User: The target is a plasmid stabilization protein from Caulobacter.

Target sequence: MRRIRFSRRAKLDLIGIGDWIAKDRPCAARRFVEALVERTAGLSDNPELGPARPIYGAGIRGLSFPPYIILYRFSDLDVFIERVIHGARLPKNIR

Starting antibody Fv, with the heavy (H:) and light (L:) chains each numbered sequentially: VH: QVQLQESGPGLVAPSQSLSITCTVSGFSLTDYDINWVRQPPGKGLEWLGMIWSDGDTDYNSALKSRLSISKDNSKSQVFLKMNSLHTDDTARYYCARDDFGAMGYWGQGTTLTVSS VL: DIVLTQSPASLSASVGETVTITCRASGNIEDFLAWYQQKQGKSPQLLVYSASTLRDGVPSRFSGSGSGTQYSLKINSLQPEDFGSYYCQHYLYIPFTFGGGTKLEIK

Predicted starting complex, target first:
Amino acid sequence: MRRIRFSRRAKLDLIGIGDWIAKDRPCAARRFVEALVERTAGLSDNPELGPARPIYGAGIRGLSFPPYIILYRFSDLDVFIERVIHGARLPKNIR
Amino acid sequence: QVQLQESGPGLVAPSQSLSITCTVSGFSLTDYDINWVRQPPGKGLEWLGMIWSDGDTDYNSALKSRLSISKDNSKSQVFLKMNSLHTDDTARYYCARDDFGAMGYWGQGTTLTVSS
Amino acid sequence: DIVLTQSPASLSASVGETVTITCRASGNIEDFLAWYQQKQGKSPQLLVYSASTLRDGVPSRFSGSGSGTQYSLKINSLQPEDFGSYYCQHYLYIPFTFGGGTKLEIK
């Protein structure tokens, strides 16, 4: 089982997502961020669950959590969550 | 108490330009994205474009050459401008705020009629 | 551009029946799908986002399902207030697009 690790930028991404939702719907914001983090836990056993996204770098994969895509890479021991970005900001041809 | 309200000219002649204002309250435009959607009479919904919270814009590819979306964060207003109007642009025009990426809050819409 | 094809285009059903509306995407939209209800003369209202997440305040008789290119909205035990038009919409890549709509008439 691989350990899930969040980059500094991914942590800032999550804080930003939570802060924006919490201004309007604080309980929903907590539930949304918790569900997002829970989705990443599945990568511990199945690190290839998200499709490859090589335009963001060699070995980068993306796991969907609408409206966001979770960009990550992995090694034998770890899954590294690099970014959490809005899907509509991705170039169309990356799919 | 999230509210959006569209206001526009109602009736415009062909070849002229449209300007519709979406006035929002209950939230800040620096925090949320605004979409524009139109609906011709008796027809379905058509996405026109959006302005992101940071001010970037994206447009329906078929209409991109004629559309411009801008905002004034301090006035809580978003603007839709469309040039070179045709009678086919007759529709009800809506602005809508995101809610977890989908459009969760809609204005009542304002009707534009393009007619001589 | 992703094209969304809804079926059926129109549907008549009785109060108490269960109906299903489908939305087929021309490419994988990865659960970036929303369902809207529009009653005549009114603005659309969001029912479901993320393919299957019911918006707060929407009755539990509504449910969304599907993945990849095929999605469904199910309405159990139809009520008189459920008549109107239903639209699917994807929000994965620019441009966002709507399905052609399904008109639900209650007898």

All structures and binding effects here come from computation, not measurement.

The first round combines H:Y32N, H:R97N and L:Y93D. H:Y32 hydrogen-bonds to the backbone of target W20, H:R97 forms a salt bridge with target D24, and L:Y93 rests against target R95. Is this a better binder than the starting design?

Advisor: No, it is predicted to be much poorer, with no reliable binding pose. Losing the salt bridge may contribute, but the three mutations cannot be judged separately. The starting design remains the current lead.

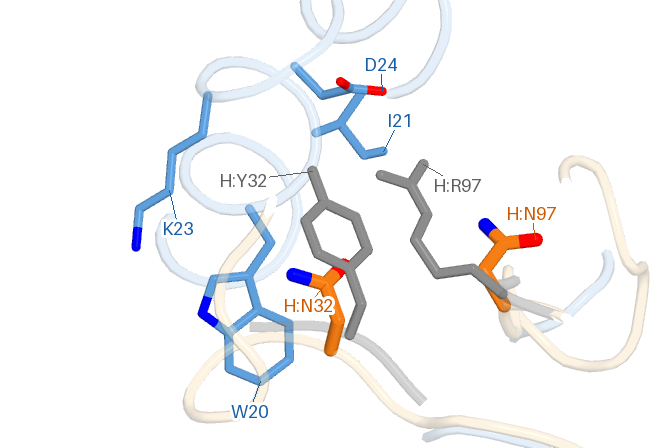
H:Y32N and H:R97N overlaid on the earlier pose near target W20, I21, K23 and D24, with old side chains gray, new ones orange and target residues blue. Only one of the repeated predictions is pictured each time, with dashes for its possible hydrogen bonds; the text goes by what most predictions agree on, which may be fewer bonds.

User: L:L92 in CDR-L3 grazes target I69, G87 and A88. What is the expected affinity change for L:L92D?

Advisor: A large predicted decrease, and the model cannot place the antibody with confidence. A carboxylate is probably costly to bury beside these nonpolar residues.

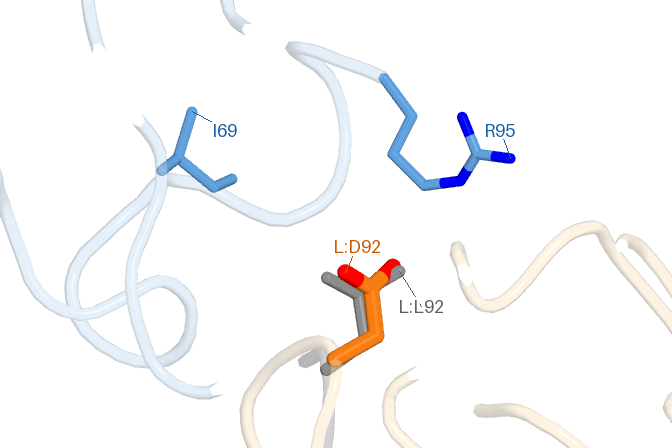
L:L92D overlaid on the earlier pose, with target I69 and R95.

User: L:S50 in CDR-L2 sits against target P66. How would L:S50D change the interaction?

Advisor: It is predicted to weaken it greatly, leaving the pose uncertain. Aspartate is larger than serine and charged, and a proline ring offers it no hydrogen-bond donor, which may explain the loss.

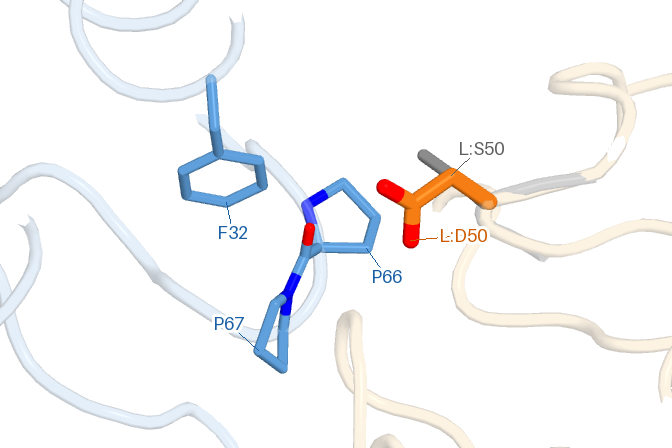
L:S50D overlaid on the earlier pose, with target F32, P66 and P67.

User: L:Y91 in CDR-L3 lies against target P66 and P67. Is L:Y91L a gain-of-affinity mutation?

Advisor: No, it reduces predicted affinity, and no dependable pose emerges. Aromatic rings stack well on prolines, and branched leucine probably cannot replace that flat surface.

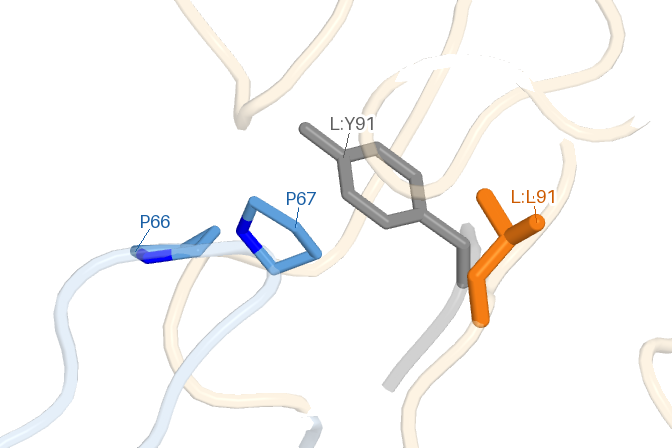
L:Y91L with target P66 and P67.

User: Back at L:S50, the neighbor of target P66, does L:S50V make a better binder than the current lead?

Advisor: No, a poorer one is predicted, though the drop is smaller than with aspartate. The pose is again unsettled. Since a nonpolar and a charged replacement both lose, the site may need serine's small size or its hydroxyl.

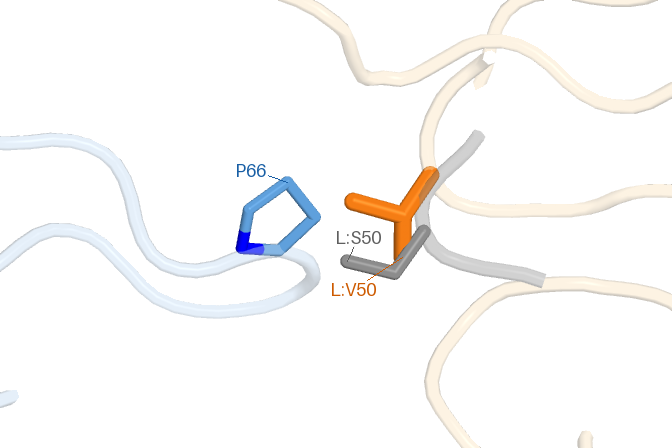
L:S50V with target P66.

User: H:D54 in CDR-H2 forms a salt bridge with target R89. What should happen to affinity with H:D54F?

Advisor: It is expected to fall sharply, with no trustworthy pose. Phenylalanine can stack on arginine in principle, but here that apparently does not make up for losing the charge pair.

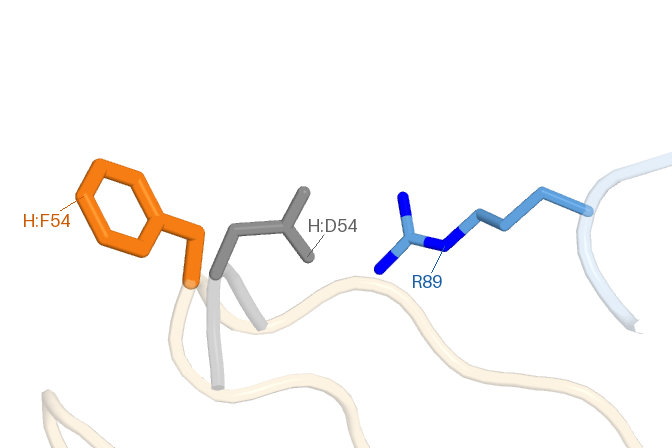
H:D54F overlaid on the earlier pose, with target R89.

User: H:G101 in CDR-H3 just brushes target P67. What would H:G101D do to the interaction?

Advisor: It would weaken it greatly, according to the prediction, and the binding geometry is unresolved. There may be no room for a side chain, or the loop may need a backbone shape that glycine adopts most easily.

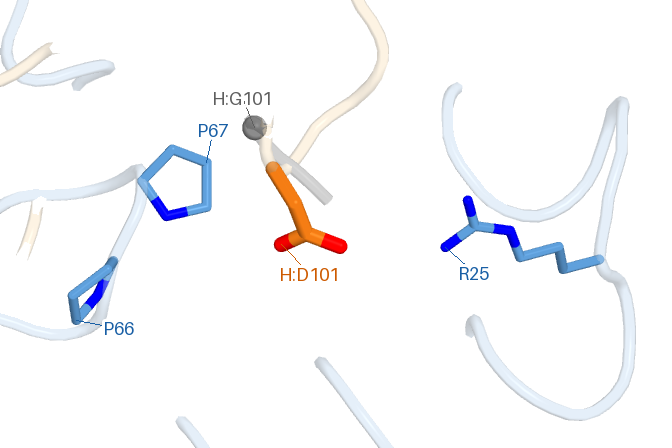
H:G101D with target R25, P66 and P67.

User: L:E30 in CDR-L1 makes a salt bridge with target R53 and a hydrogen bond to target S64. Does L:E30H gain affinity?

Advisor: No, predicted affinity drops steeply, and the model finds no convincing pose. Histidine is shorter and lacks the negative charge, so it probably cannot serve both partners as glutamate does.

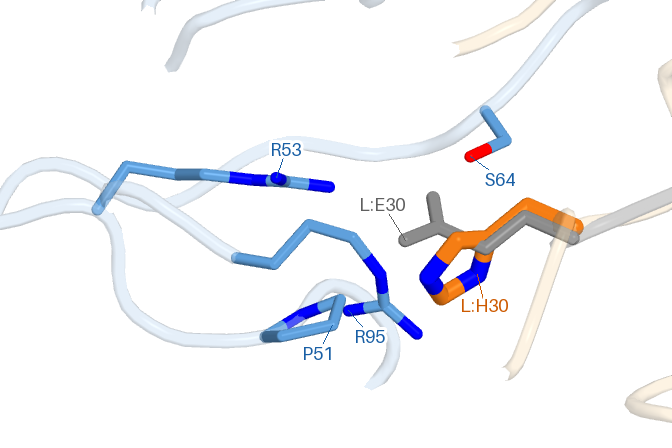
L:E30H overlaid on the earlier pose, with target P51, R53, S64 and R95.

User: H:D58 in CDR-H2 has no consistent contact with the target. Is the H:D58Q version a better binder than the current lead?

Advisor: Yes, it is predicted to be better. H:Q58 hydrogen-bonds to the backbone of target A88, probably because glutamine reaches farther and can donate a hydrogen bond as well as accept one. Elsewhere, H:D56 gains a hydrogen bond to target N93 and the H:D31 backbone gains one to target W20, while L:I94 loses its contact with A88. This variant becomes the current lead.

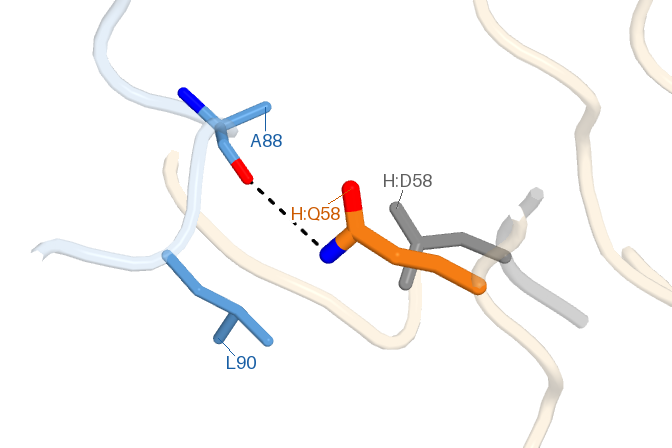
H:D58Q with target A88 and L90.

User: In that design, H:D56 in CDR-H2 pairs with the charge of target R89 and hydrogen-bonds to target N93. What affinity change is expected for H:D56Y?

Advisor: A large computed decrease, without a reliable pose. As at H:D54, an aromatic ring seems a poor exchange for a compact acid beside R89.

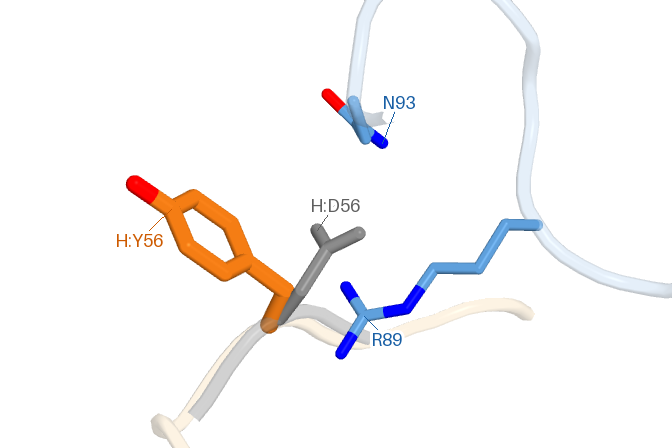
H:D56Y overlaid on the earlier pose, with target R89 and N93.

User: H:W52 in CDR-H2 lies across target H86, A88 and R89. How would H:W52N affect the interaction?

Advisor: It is predicted to weaken it severely, and the antibody's placement becomes uncertain. A small polar amide probably leaves bare much of the surface that tryptophan covers.

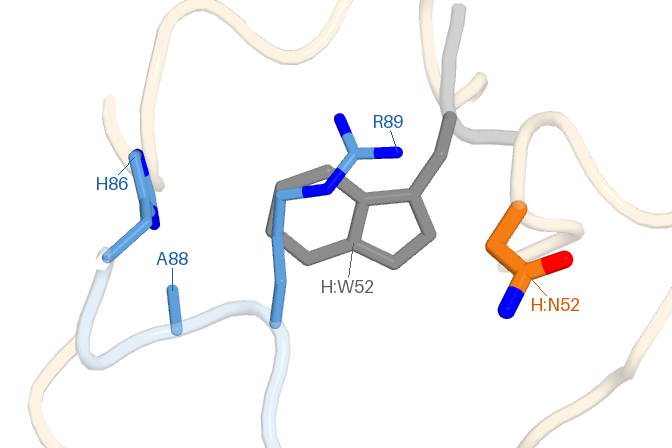
H:W52N with target H86, A88 and R89.

User: H:R97 in CDR-H3 forms the salt bridge with target D24. Is H:R97K a gain-of-affinity mutation?

Advisor: No, it lowers predicted affinity. Lysine keeps the salt bridge, and H:Y32 regains a hydrogen bond to the backbone of target W20, so the contacts do not explain the loss. Arginine's broader, flat charged group may simply fit better.

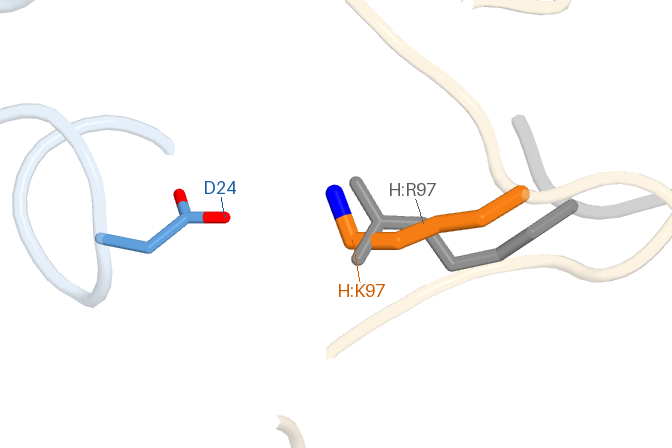
H:R97K with target D24.

User: Returning to H:W52 and its contacts with target H86, A88 and R89, does H:W52Q bind better than the current lead?

Advisor: No, it is modelled as a far poorer binder, again with an uncertain pose. The longer amide does not rescue the position, which suggests that the broad aromatic ring is what matters.

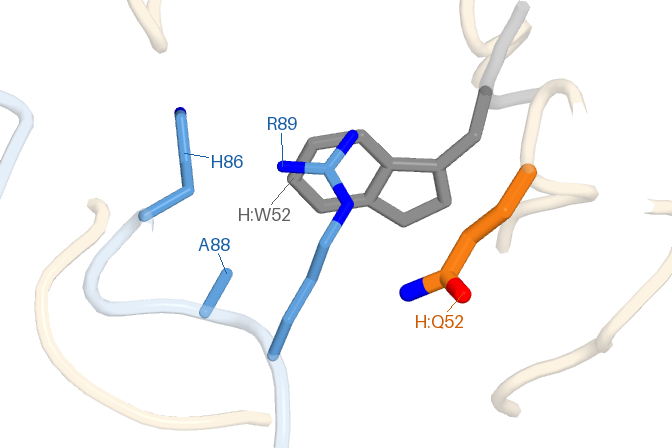
H:W52Q with target H86, A88 and R89.

User: In the current lead, H:Y32 in CDR-H1 rests against target W20. What is the expected affinity change for H:Y32S?

Advisor: A large predicted increase. Serine itself only grazes W20, but H:D33 and H:S53 now press against that tryptophan and H:D98 hydrogen-bonds to it, while the H:D31 backbone loses its bond. Removing the bulky tyrosine likely lets W20 settle among the heavy-chain loops. Asparagine also shrinks this position in the first round, but its two companion mutations obscure its effect. The current lead now carries H:D58Q and H:Y32S.

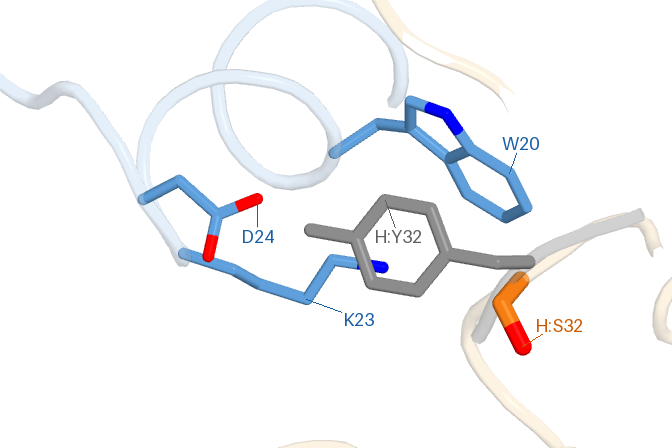
H:Y32S with target W20, K23 and D24.

User: The next round combines H:D98S, H:F100M and L:I94V. In the current lead, H:D98 touches and hydrogen-bonds to target W20, H:F100 nestles against target I21, R25 and F32, and L:I94 is back in contact with target A88. How would these change the interaction?

Advisor: Together they are predicted to strengthen it. H:S98 has no lasting target contact, H:M100 keeps I21 and F32 but not R25, and L:V94 only skims A88. H:Y105 also loses a hydrogen bond to R25, L:Y91 loses touch with target P66, and H:D99 comes near the like charge of target D24.

These are mostly losses, so the contacts do not account for the gain. Flexible methionine might suit the hydrophobic patch, but no single mutation can be credited. All three pass into the current lead.

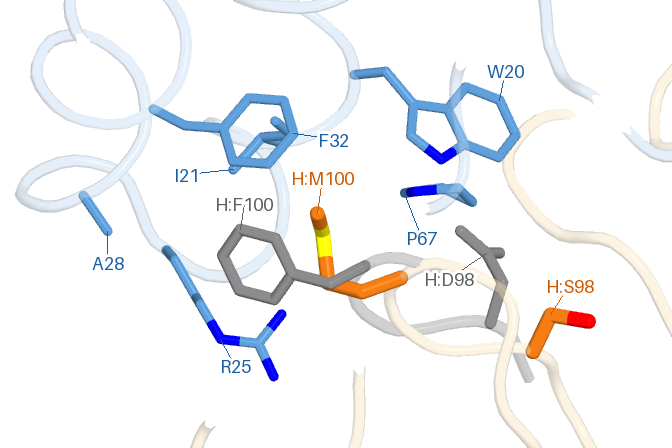
H:F100M and H:D98S with target W20, I21, R25, A28, F32 and P67.

User: H:G101 now lightly touches target P67 and H86. Does H:G101S gain affinity?

Advisor: No, it greatly reduces predicted affinity. Serine presses against P67 and hydrogen-bonds to H86, and H:D54 gains contact and a salt bridge with target R95, so the added contacts give no explanation. With aspartate losing here too, the loop probably depends on glycine's small size or backbone freedom.

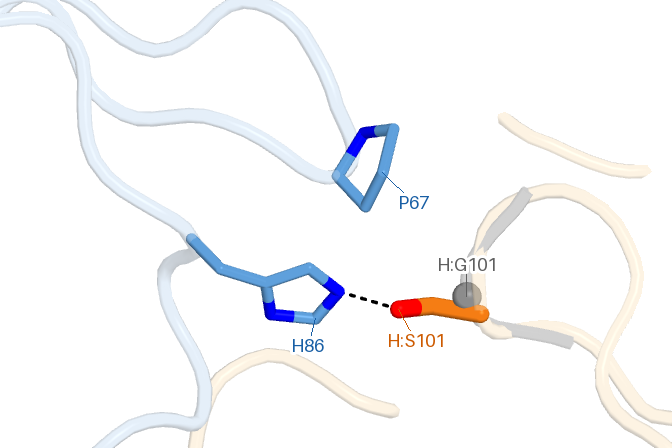
H:G101S with target P67 and H86.

User: Which design is best overall, and what does this target want from a binder?

Advisor: The best carries H:Y32S, H:D58Q, H:D98S, H:F100M and L:I94V. It is predicted to bind far better than the starting design, with a confidently modelled interface.

Final sequence: VH: QVQLQESGPGLVAPSQSLSITCTVSGFSLTDSDINWVRQPPGKGLEWLGMIWSDGDTQYNSALKSRLSISKDNSKSQVFLKMNSLHTDDTARYYCARSDMGAMGYWGQGTTLTVSS VL: DIVLTQSPASLSASVGETVTITCRASGNIEDFLAWYQQKQGKSPQLLVYSASTLRDGVPSRFSGSGSGTQYSLKINSLQPEDFGSYYCQHYLYVPFTFGGGTKLEIK

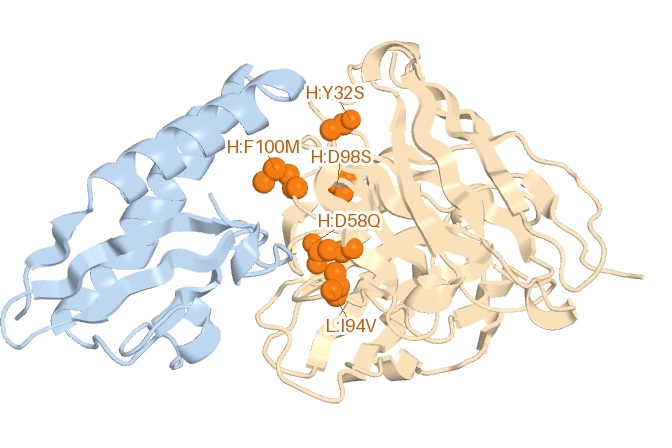
The whole final complex, with the target pale blue, the binder pale orange and side chains that differ from the start as orange spheres.

Around the target's H86 to N93 stretch, the predictions favor a broad aromatic at H:W52, acids at H:D54 and H:D56 facing R89, and glutamine at H:Q58, which reaches the A88 backbone and lies against L90.

At the target helix bearing W20, they favor a small serine at position 32 of the heavy chain, which appears to make room for the tryptophan, and arginine over lysine at H:R97 opposite D24. Hydrophobic H:M100 covers target I21 and F32, though it is tested only in combination. H:D31 and H:D99 pair with target K23 and R25, but neither is varied.

Near target P66 and P67, the predictions favor aromatic L:Y91, small L:S50 and glycine at H:G101. They also favor acidic L:E30 opposite target R53 and nonpolar L:L92 beside target I69.

They argue against putting acids beside these nonpolar surfaces, trading salt-bridging acids for rings, replacing H:W52 with an amide, or giving H:G101 a side chain, even one that adds a hydrogen bond.